The target was the methylated-DNA--[protein]-cysteine S-methyltransferase of Candidatus Altarchaeota, possibly a single domain of it.

Target sequence: MALESDLARYYNGRVVDFSGYELDLTYSTGFQKMVWRVVRKIPYGKTLTYREVAEALGMPKAARAVGNALNENPTPILIPCHRVVGSRDIGGFRGGSALKKRLLKLEGVL

Starting nanobody, numbered sequentially rather than by an antibody scheme: QVQLVESGGGLVQVGGSLRLSCVVSGSASILLILGWYRQAPGKRREMVADIFLAGRTIYAGSVKGRFTISRDNAKKTSYLQMNNVKPEDTGVYYCRLEGPDDYWGQGTQVTVSS

Co-folded model of the target and the binder:
């Protein structure tokens, strides 16, 4: 109930903080979990680049590996991988670049 | 076995300062994110501040400019410097370690009195 209500509010353009929802990441690697923990800290309406996420991990050369982990995101929105962008473009997204652009526009980034 | 032990809580006057410490002991793999959370009676636990291994910090809007999180990686310790405290800062403060696994301390009470 609360998650469904919060998702409805999010898609209606409201600022919603999903950080309190617990995720079952049993099947994920330690590296994936760490990437997703960093990404979950990116606030609504803000972005980090793939390199900035790698730097936050203490692995400044791992930007490609960060992108790979984000492509395997099991729960978009709750893990807001759309908030991770390239330095020169918005980068890829599991649901396609059109959806990523819509989410970023929804949050006021674009 | 990983343990997080908070210290430094107590009674502090409105406008005063208090410094909390959290020591991580045991065989934790990676101390990626050290955080401080708080919970007032009858309310949900909320994030106060996070500090990443590489030094990036994030603050809740309600504490930005008043609280400072820092870490000493050699001592496996995080610190929360609380300045200009307000009555709404009263609550139990928990430290958190996020790496591949997620750990919580047992909490330390902070009470702001007028």
């Amino acid at each position: 109930m609360a998650l469904e209500s919060d998702l409805a509010r999010y898609y209606n353009g409201r600022v919603v903080d999903f950080s309190g929802y617990e995720l079952d990441l049993t099947y994920s690697t330690g590296f994936q979990k760490m990437v997703w923990r960093v990404v979950r800290k990116i606030p609504y309406g803000k972005t980090l680049t793939y390199r900035e996420v790698a730097e936050a991990l203490g692995m400044p050369k791992a930007a490609r590996a960060v992108g790979n982990a984000l492509n395997e995101n099991p729960t978009p929105i709750l893990i807001p991988c759309h908030r991770v962008v390239g330095s020169r473009d918005i980068g890829g997204f599991r649901g396609g670049s059109a959806l990523k652009k819509r989410l970023l526009k929804l949050e006021g980034v674009l | 076995q990983v343990q997080l032990v908070e210290s430094g809580g107590g009674l502090v006057q409105v406008g005063g300062s208090l410094r909390l410490s959290c020591v991580v002991s045991g065989s934790a793999s990676i101390l990626l994110i050290l955080g401080w959370y708080r919970q007032a009676p009858g309310k949900r636990r909320e994030m106060v501040a996070d500090i990443f291994l590489a030094g990036r910090t994030i603050y809740a809007g309600s504490v930005k400019g008043r609280f400072t999180i820092s870490r000493d990686n050699a001592k496996k310790t995080s610190y929360l410097q609380m300045n200009n405290v307000k009555p709404e800062d009263t609550g139990v403060y928990y430290c958190r370690l996020e790496g591949p696994d997620d750990y919580w301390g047992q909490g330390t009470q902070v009470t702001v009195s007028s």

Every structure and every effect on binding described here was a computed prediction, not a measurement.

The first candidate put serine in place of Gly99, a binder CDR3 residue whose backbone hydrogen-bonded to the target's Arg37. Here the swap held predicted binding steady, and the starting design remained the current lead. The hydrogen bond survived, and the binder's Asp102 now also rested against Arg37. A backbone bond needs no particular side chain, and serine was apparently small enough to leave it undisturbed.

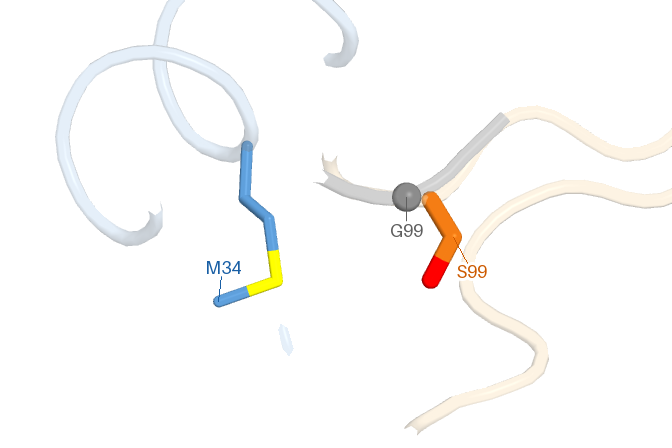
Serine in place of Gly99 near the target's Met34, with the old side chain gray, the new one orange and target residues blue. Each close-up shows one of several predicted models, with close polar atoms joined by dashes; only those that persist from model to model count as bonds in the text.

Next came valine in place of Glu98, which lay against the target's Arg37 and formed salt bridges with it and Lys41. Given this swap, the binder was expected to bind far worse, and no reliable bound arrangement emerged. Valine is short and uncharged, so the likely cause was the loss of a negative partner for these basic side chains.

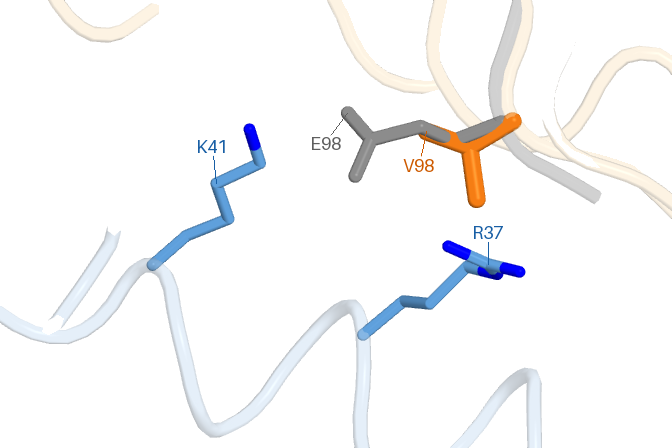
Valine in place of Glu98, overlaid on the earlier pose, with the target's Arg37 and Lys41.

In CDR1, serine was tried in place of Ile30, which leaned on the target's Met34. This variant looked neither better nor worse than the current lead in predicted binding and was not kept. Serine only grazed Met34, suggesting that the isoleucine's hydrophobic contact contributed little.

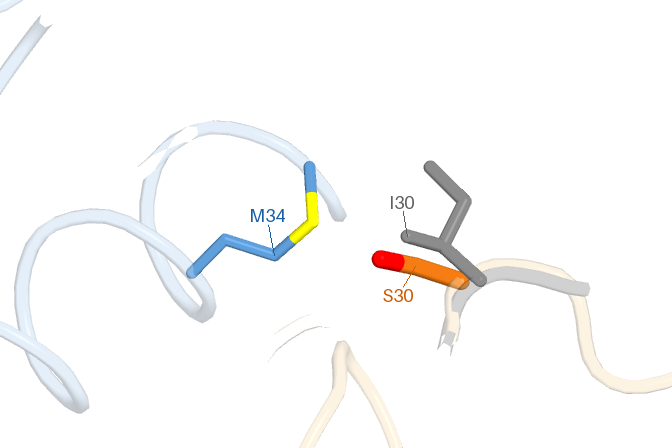
Serine in place of Ile30, beside the target's Met34.

Another CDR1 swap was threonine in place of Ile33, which nestled against the target's Arg37 and Lys41. It hurt predicted binding badly. Threonine scarcely reached Lys41, and the binder lost the contact of Ile30 with Met34, the packing of Glu98 on Arg37 and the backbone bond from Pro100 to Arg37. A new salt bridge from its Arg56 to the target's Glu52 did not compensate. Arginine and lysine have long hydrocarbon stems, which the smaller, more polar threonine probably covered poorly.

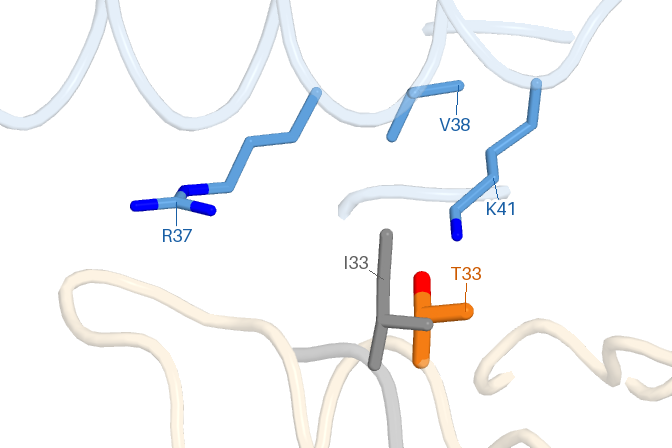
Threonine in place of Ile33, with the target's Arg37, Val38 and Lys41.

Tryptophan in place of Arg96 removed a CDR3 positive charge that sat close to the like charges of the target's Arg37 and Lys41. The result was a large loss of predicted affinity, with no dependable pose. Any relief from repulsion was evidently outweighed. The bulky ring may not have fitted, or the arginine may have helped organize the binder's nearby acidic residues.

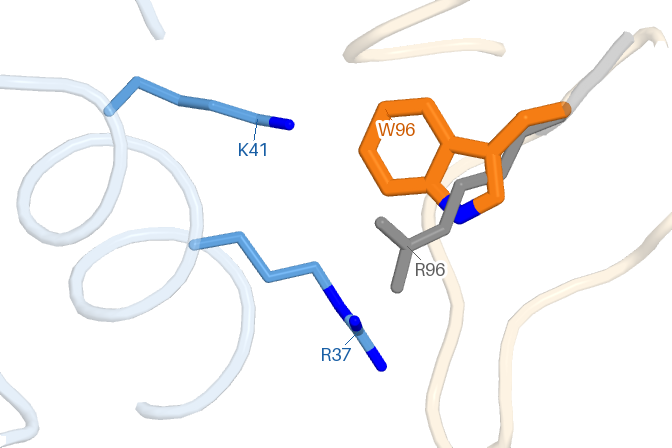
Tryptophan in place of Arg96, overlaid on the earlier pose, with the target's Arg37 and Lys41.

A candidate with isoleucine in place of Gly99 revisited the backbone link to the target's Arg37. Set against the current lead, its computed binding was far inferior, and it could not be placed on the target with confidence. Since serine had been tolerated, the position seemed to accept a small side chain but not a large, branched one.

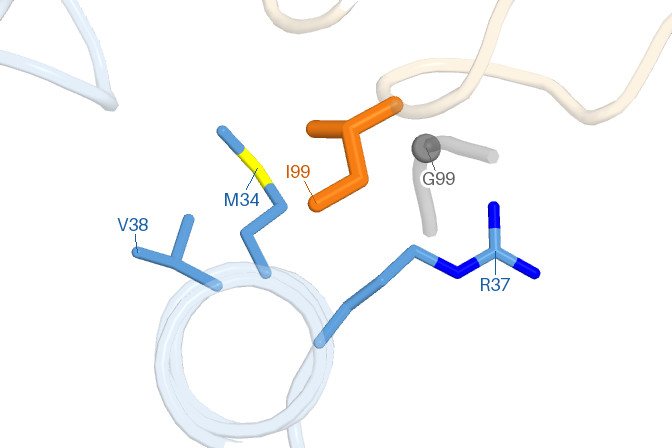
Isoleucine in place of Gly99, with the target's Met34, Arg37 and Val38.

In CDR2, arginine went in place of Ala54, which only brushed the target's Glu55 and Ala56. Here predicted binding stayed about level, and the lead was unchanged. The arginine lay against the target's Gly58 without pairing with Glu55, while the binder's Glu98 lost its salt bridge to Arg37. The gain and loss may have offset each other.

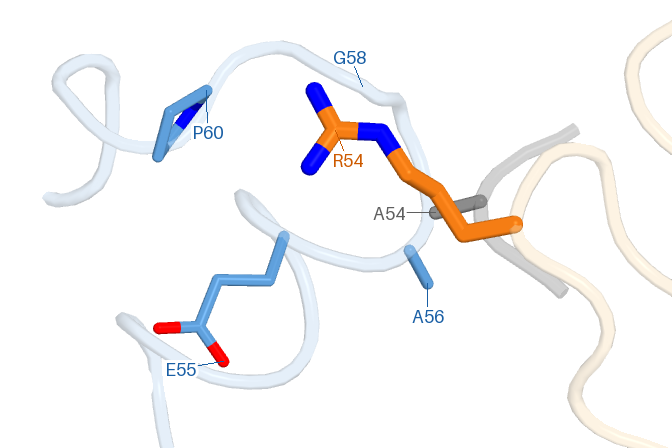
Arginine in place of Ala54, with the target's Glu55, Ala56, Gly58 and Pro60.

Glutamate in place of Asp50 lengthened a CDR2 side chain that touched the target's Lys41 and formed a salt bridge with it. With this swap, the binder was expected to bind much as before, and it was not adopted. Glutamate kept those interactions, although the binder's Ile33 slipped off Arg37 and its framework Tyr37 lost a hydrogen bond to Lys41. Charge appeared to matter more than exact length.

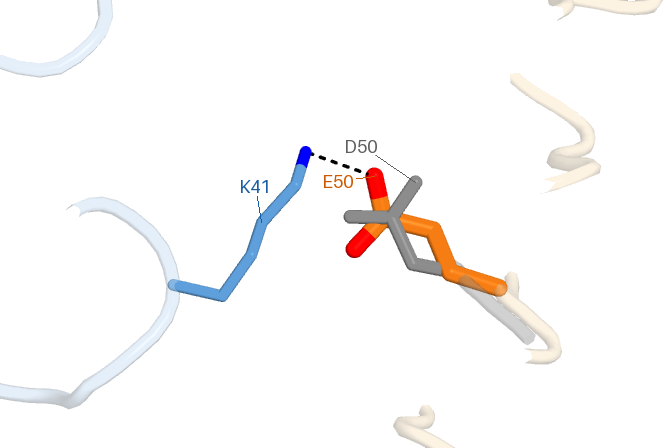
Glutamate in place of Asp50, beside the target's Lys41.

The same partner of the target's Lys41 was changed again, with tryptophan in place of Asp50. This variant looked like a far weaker binder in the prediction and had no convincing pose. Unlike glutamate, tryptophan gave up the charge and added considerable bulk, either of which could have spoiled the fit around the lysine.

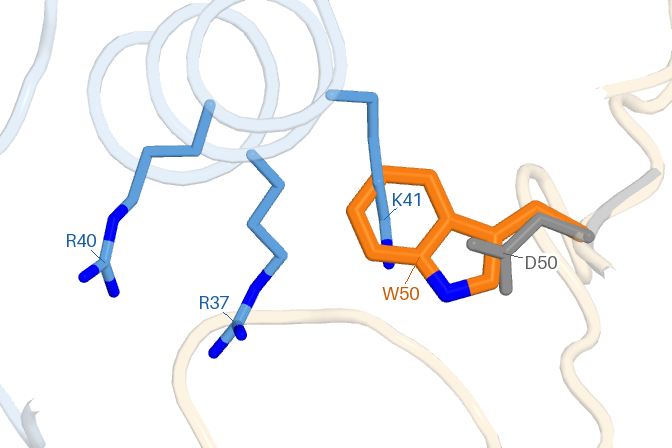
Tryptophan in place of Asp50, overlaid on the earlier pose, with the target's Arg37, Arg40 and Lys41.

Back in CDR3, glycine was put in place of Pro100, whose ring rested on the target's Met34 and whose backbone bonded to Arg37. The swap weakened predicted binding. Glycine made only glancing contact with the target's Lys33 and Arg37. It probably cost both nonpolar surface and some of the loop's stiffness.

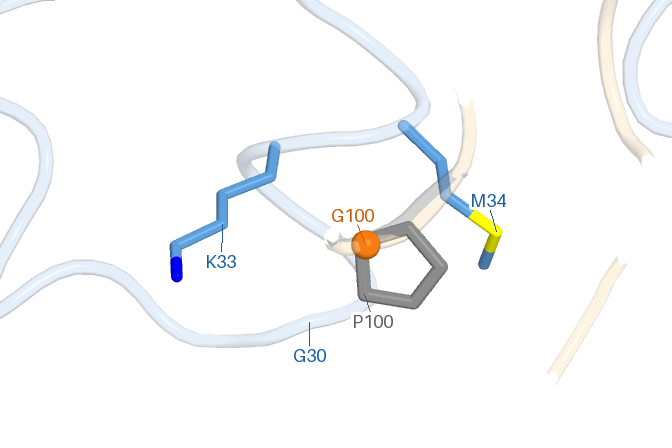
Glycine in place of Pro100, with the target's Gly30, Lys33 and Met34.

Glutamate in place of Asp101 extended a binder residue that hardly met the target's Arg37. Predicted affinity came out roughly equal, so the lead stood. The longer acid formed a salt bridge with the target's Lys33, but the binder's Glu98 lost its bridge to Arg37, plausibly an even trade.

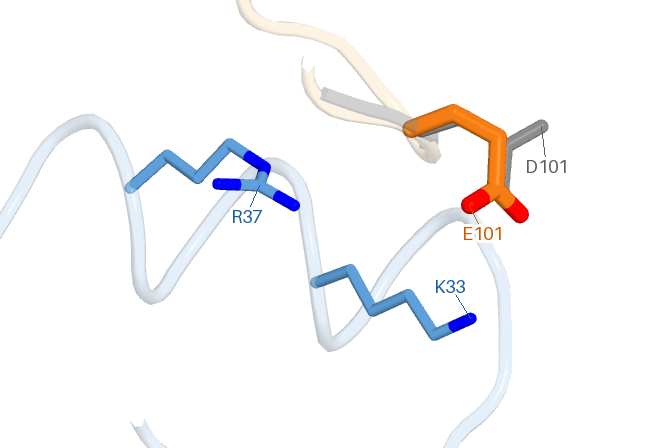
Glutamate in place of Asp101, with the target's Lys33 and Arg37.

Phenylalanine was then tried in place of Pro100, the binder residue touching the target's Met34 and bonding to Arg37. Compared with the current lead, its modelled binding was inferior. Yet it kept those interactions and also reached the target's Gly30, so the contacts did not explain the decline.

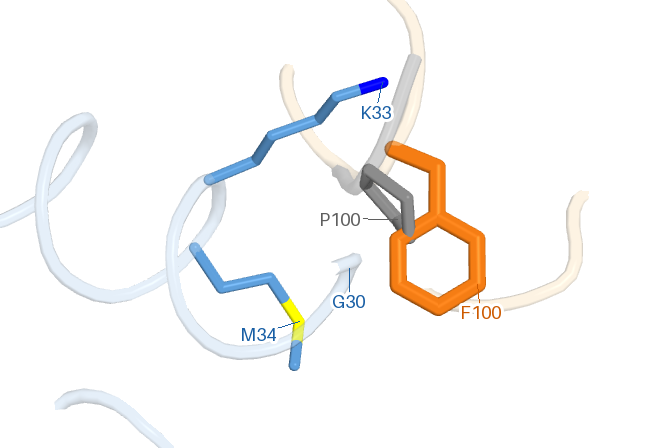
Phenylalanine in place of Pro100, with the target's Gly30, Lys33 and Met34.

Leucine in place of Ile30 rearranged the branching of a binder side chain lying on the target's Met34. Here the swap lowered predicted binding. Leucine still lay on Met34, leaving no evident cause. Because serine had been tolerated, an awkward shape seemed more plausible than a shortage of hydrophobic contact.

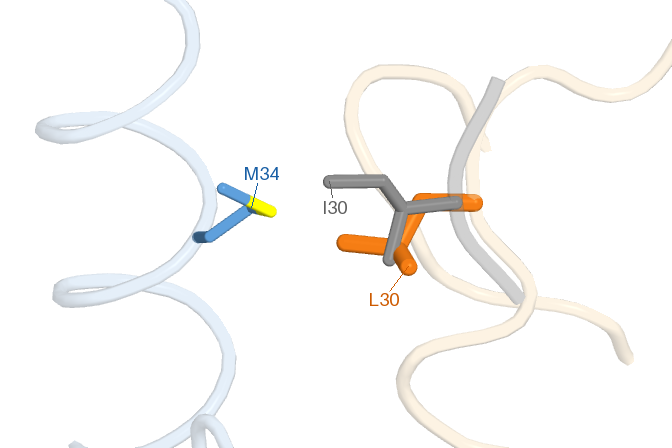
Leucine in place of Ile30, beside the target's Met34.

Glycine in place of Ala54 removed the binder methyl group at a position in faint contact with the target's Glu55 and Ala56. So altered, the binder was expected to bind better, and it became the current lead. Gly54 formed a backbone-to-backbone hydrogen bond with Ala56. The binder's Leu53 settled against the target's Leu57 and its Arg56 paired with the target's Glu52, although Pro100 lost its backbone bond to Arg37. Glycine may have let CDR2 approach the helix in a way that neither alanine nor arginine allowed.

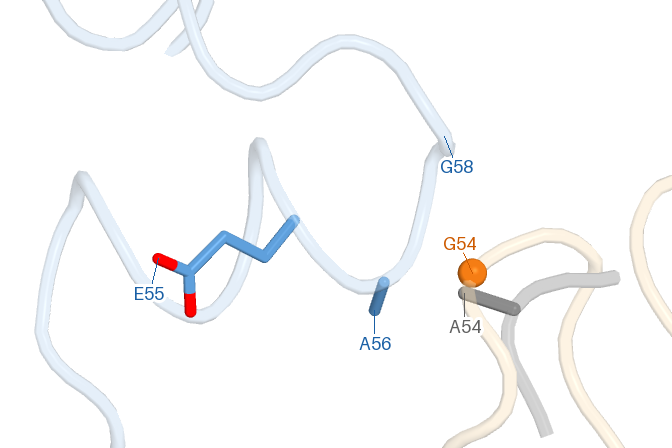
Glycine in place of Ala54, with the target's Glu55, Ala56 and Gly58.

With Gly54 carried forward, the next candidate had leucine in place of Ile33, the binder residue lying against the target's Arg37 and Lys41. It looked worse than the current lead in predicted binding. Leucine stayed on Lys41 but lost Arg37. Threonine had lost that contact too, suggesting that the site needed isoleucine's shape as well as its hydrophobicity.

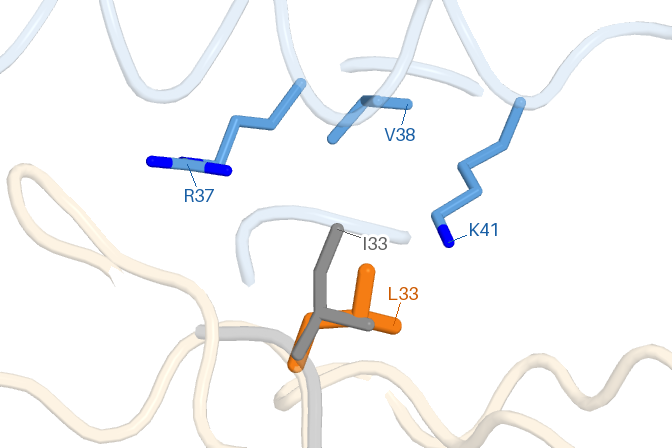
Leucine in place of Ile33, with the target's Arg37, Val38 and Lys41.

Attention returned to CDR3 with phenylalanine in place of Asp101, which lay at the fringe of the target's Arg37. The swap sharply reduced predicted binding and left no trustworthy pose. Aspartate's slight contact could hardly account for this. Given that glutamate had been accepted, a negative charge near the target's Lys33 and Arg37 may have mattered, or the ring may have disturbed the loop.

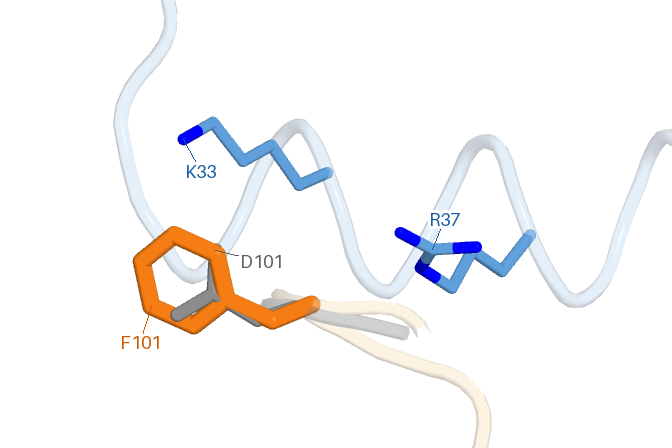
Phenylalanine in place of Asp101, overlaid on the earlier pose, with the target's Lys33 and Arg37.

Tyrosine in place of Leu32 changed a CDR1 residue that sat against the target's Met34 and Leu57. The outcome was a loss of predicted affinity. Tyrosine kept Met34 but not Leu57, and the binder's Ile30 left Met34. Its Ile33 gained contact with Met34 and its Leu53 gained a backbone bond to the target's Ala56, but these did not make up the difference. The flat, polar-tipped ring probably suited this hydrophobic patch less well than leucine.

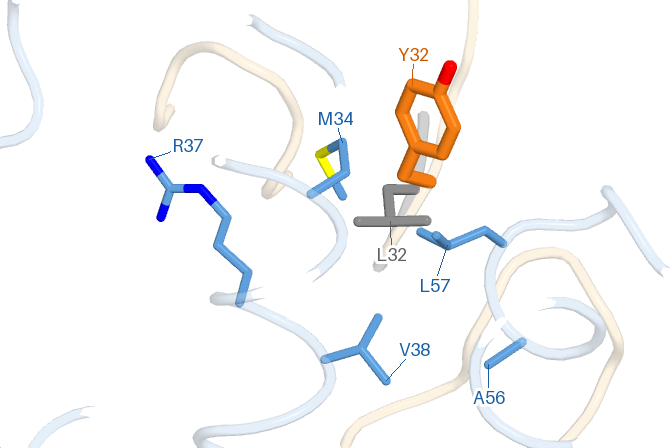
Tyrosine in place of Leu32, with the target's Met34, Arg37, Val38, Ala56 and Leu57.

Another candidate had leucine in place of Pro100, which in the current lead rested on the target's Met34. Its computed binding proved superior, and it took over as the current lead. Leucine lay against the target's Gly30 instead, and the binder's Leu32 gained contact with Arg37. A medium-sized aliphatic group may have fitted the helix surface that Gly30 left open. Reaching Gly30 was not the whole explanation, since phenylalanine had also done so, though in a binder that still had Ala54.

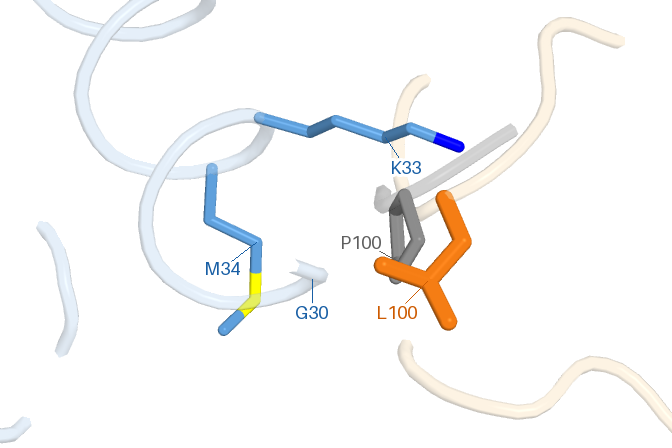
Leucine in place of Pro100, with the target's Gly30, Lys33 and Met34.

Arginine was then put in place of Leu100, the binder side chain covering the target's Gly30. Here the swap lowered predicted binding and was dropped. Arginine left Gly30 and only skimmed the target's Arg37. It likely gave up nonpolar packing while bringing positive charge to an already basic surface.

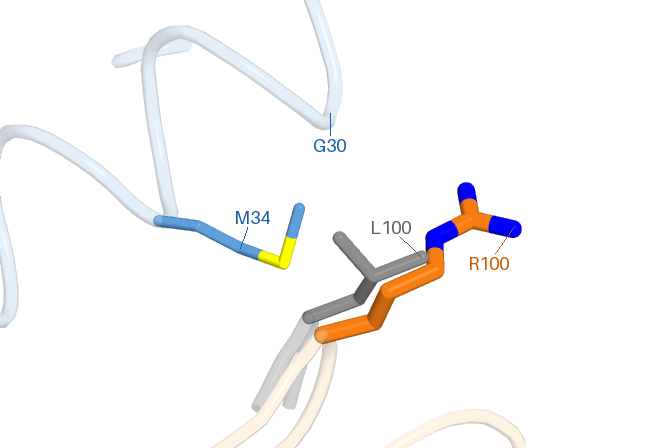
Arginine in place of Leu100, with the target's Gly30 and Met34.

The best design overall thus carried glycine in place of Ala54 and leucine in place of Pro100. It had a confidently modelled interface and was predicted to bind better than the starting nanobody.

Its sequence was: QVQLVESGGGLVQVGGSLRLSCVVSGSASILLILGWYRQAPGKRREMVADIFLGGRTIYAGSVKGRFTISRDNAKKTSYLQMNNVKPEDTGVYYCRLEGLDDYWGQGTQVTVSS

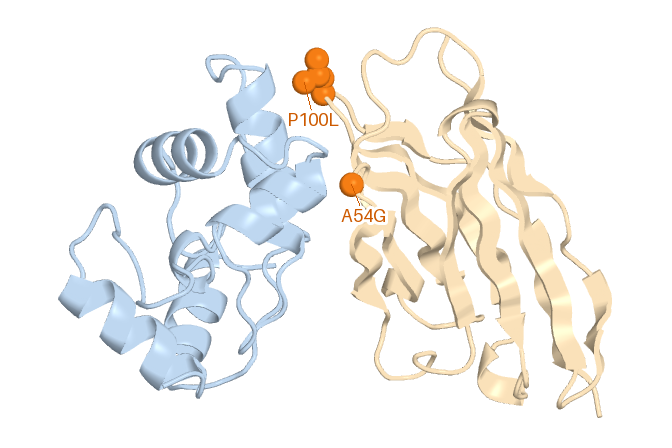
The whole final complex, with the target pale blue, the binder pale orange and the side chains that differ from the start shown as orange spheres.

The predictions favored a binder built around the target's Arg37 and Lys41. Their charges were met by the binder's Glu98 and an acid at position 50, their stems were covered by Ile33, and further hydrogen bonds came from Tyr37 and the Gly99 backbone. Alongside, the binder's Leu32 and Phe52 covered the hydrophobic surface formed by the target's Met34, Val38, Ala56 and Leu57. At the edges, the predictions preferred glycine at binder position 54, for a backbone bond to the target's Ala56, and leucine at 100, against its Gly30. They also favored a small residue at 99 and an acid at 101, while position 30 accepted isoleucine or serine but not leucine.

The changes to avoid, by the same predictions, were hydrophobic replacements for the binder's acids at 50, 98 and 101, reshaping Ile33, branched bulk at 99, and glycine or arginine at 100. Aromatic swaps fared worse wherever they were tried, at 32, 50, 96, 100 and 101, even when one removed an apparent charge repulsion.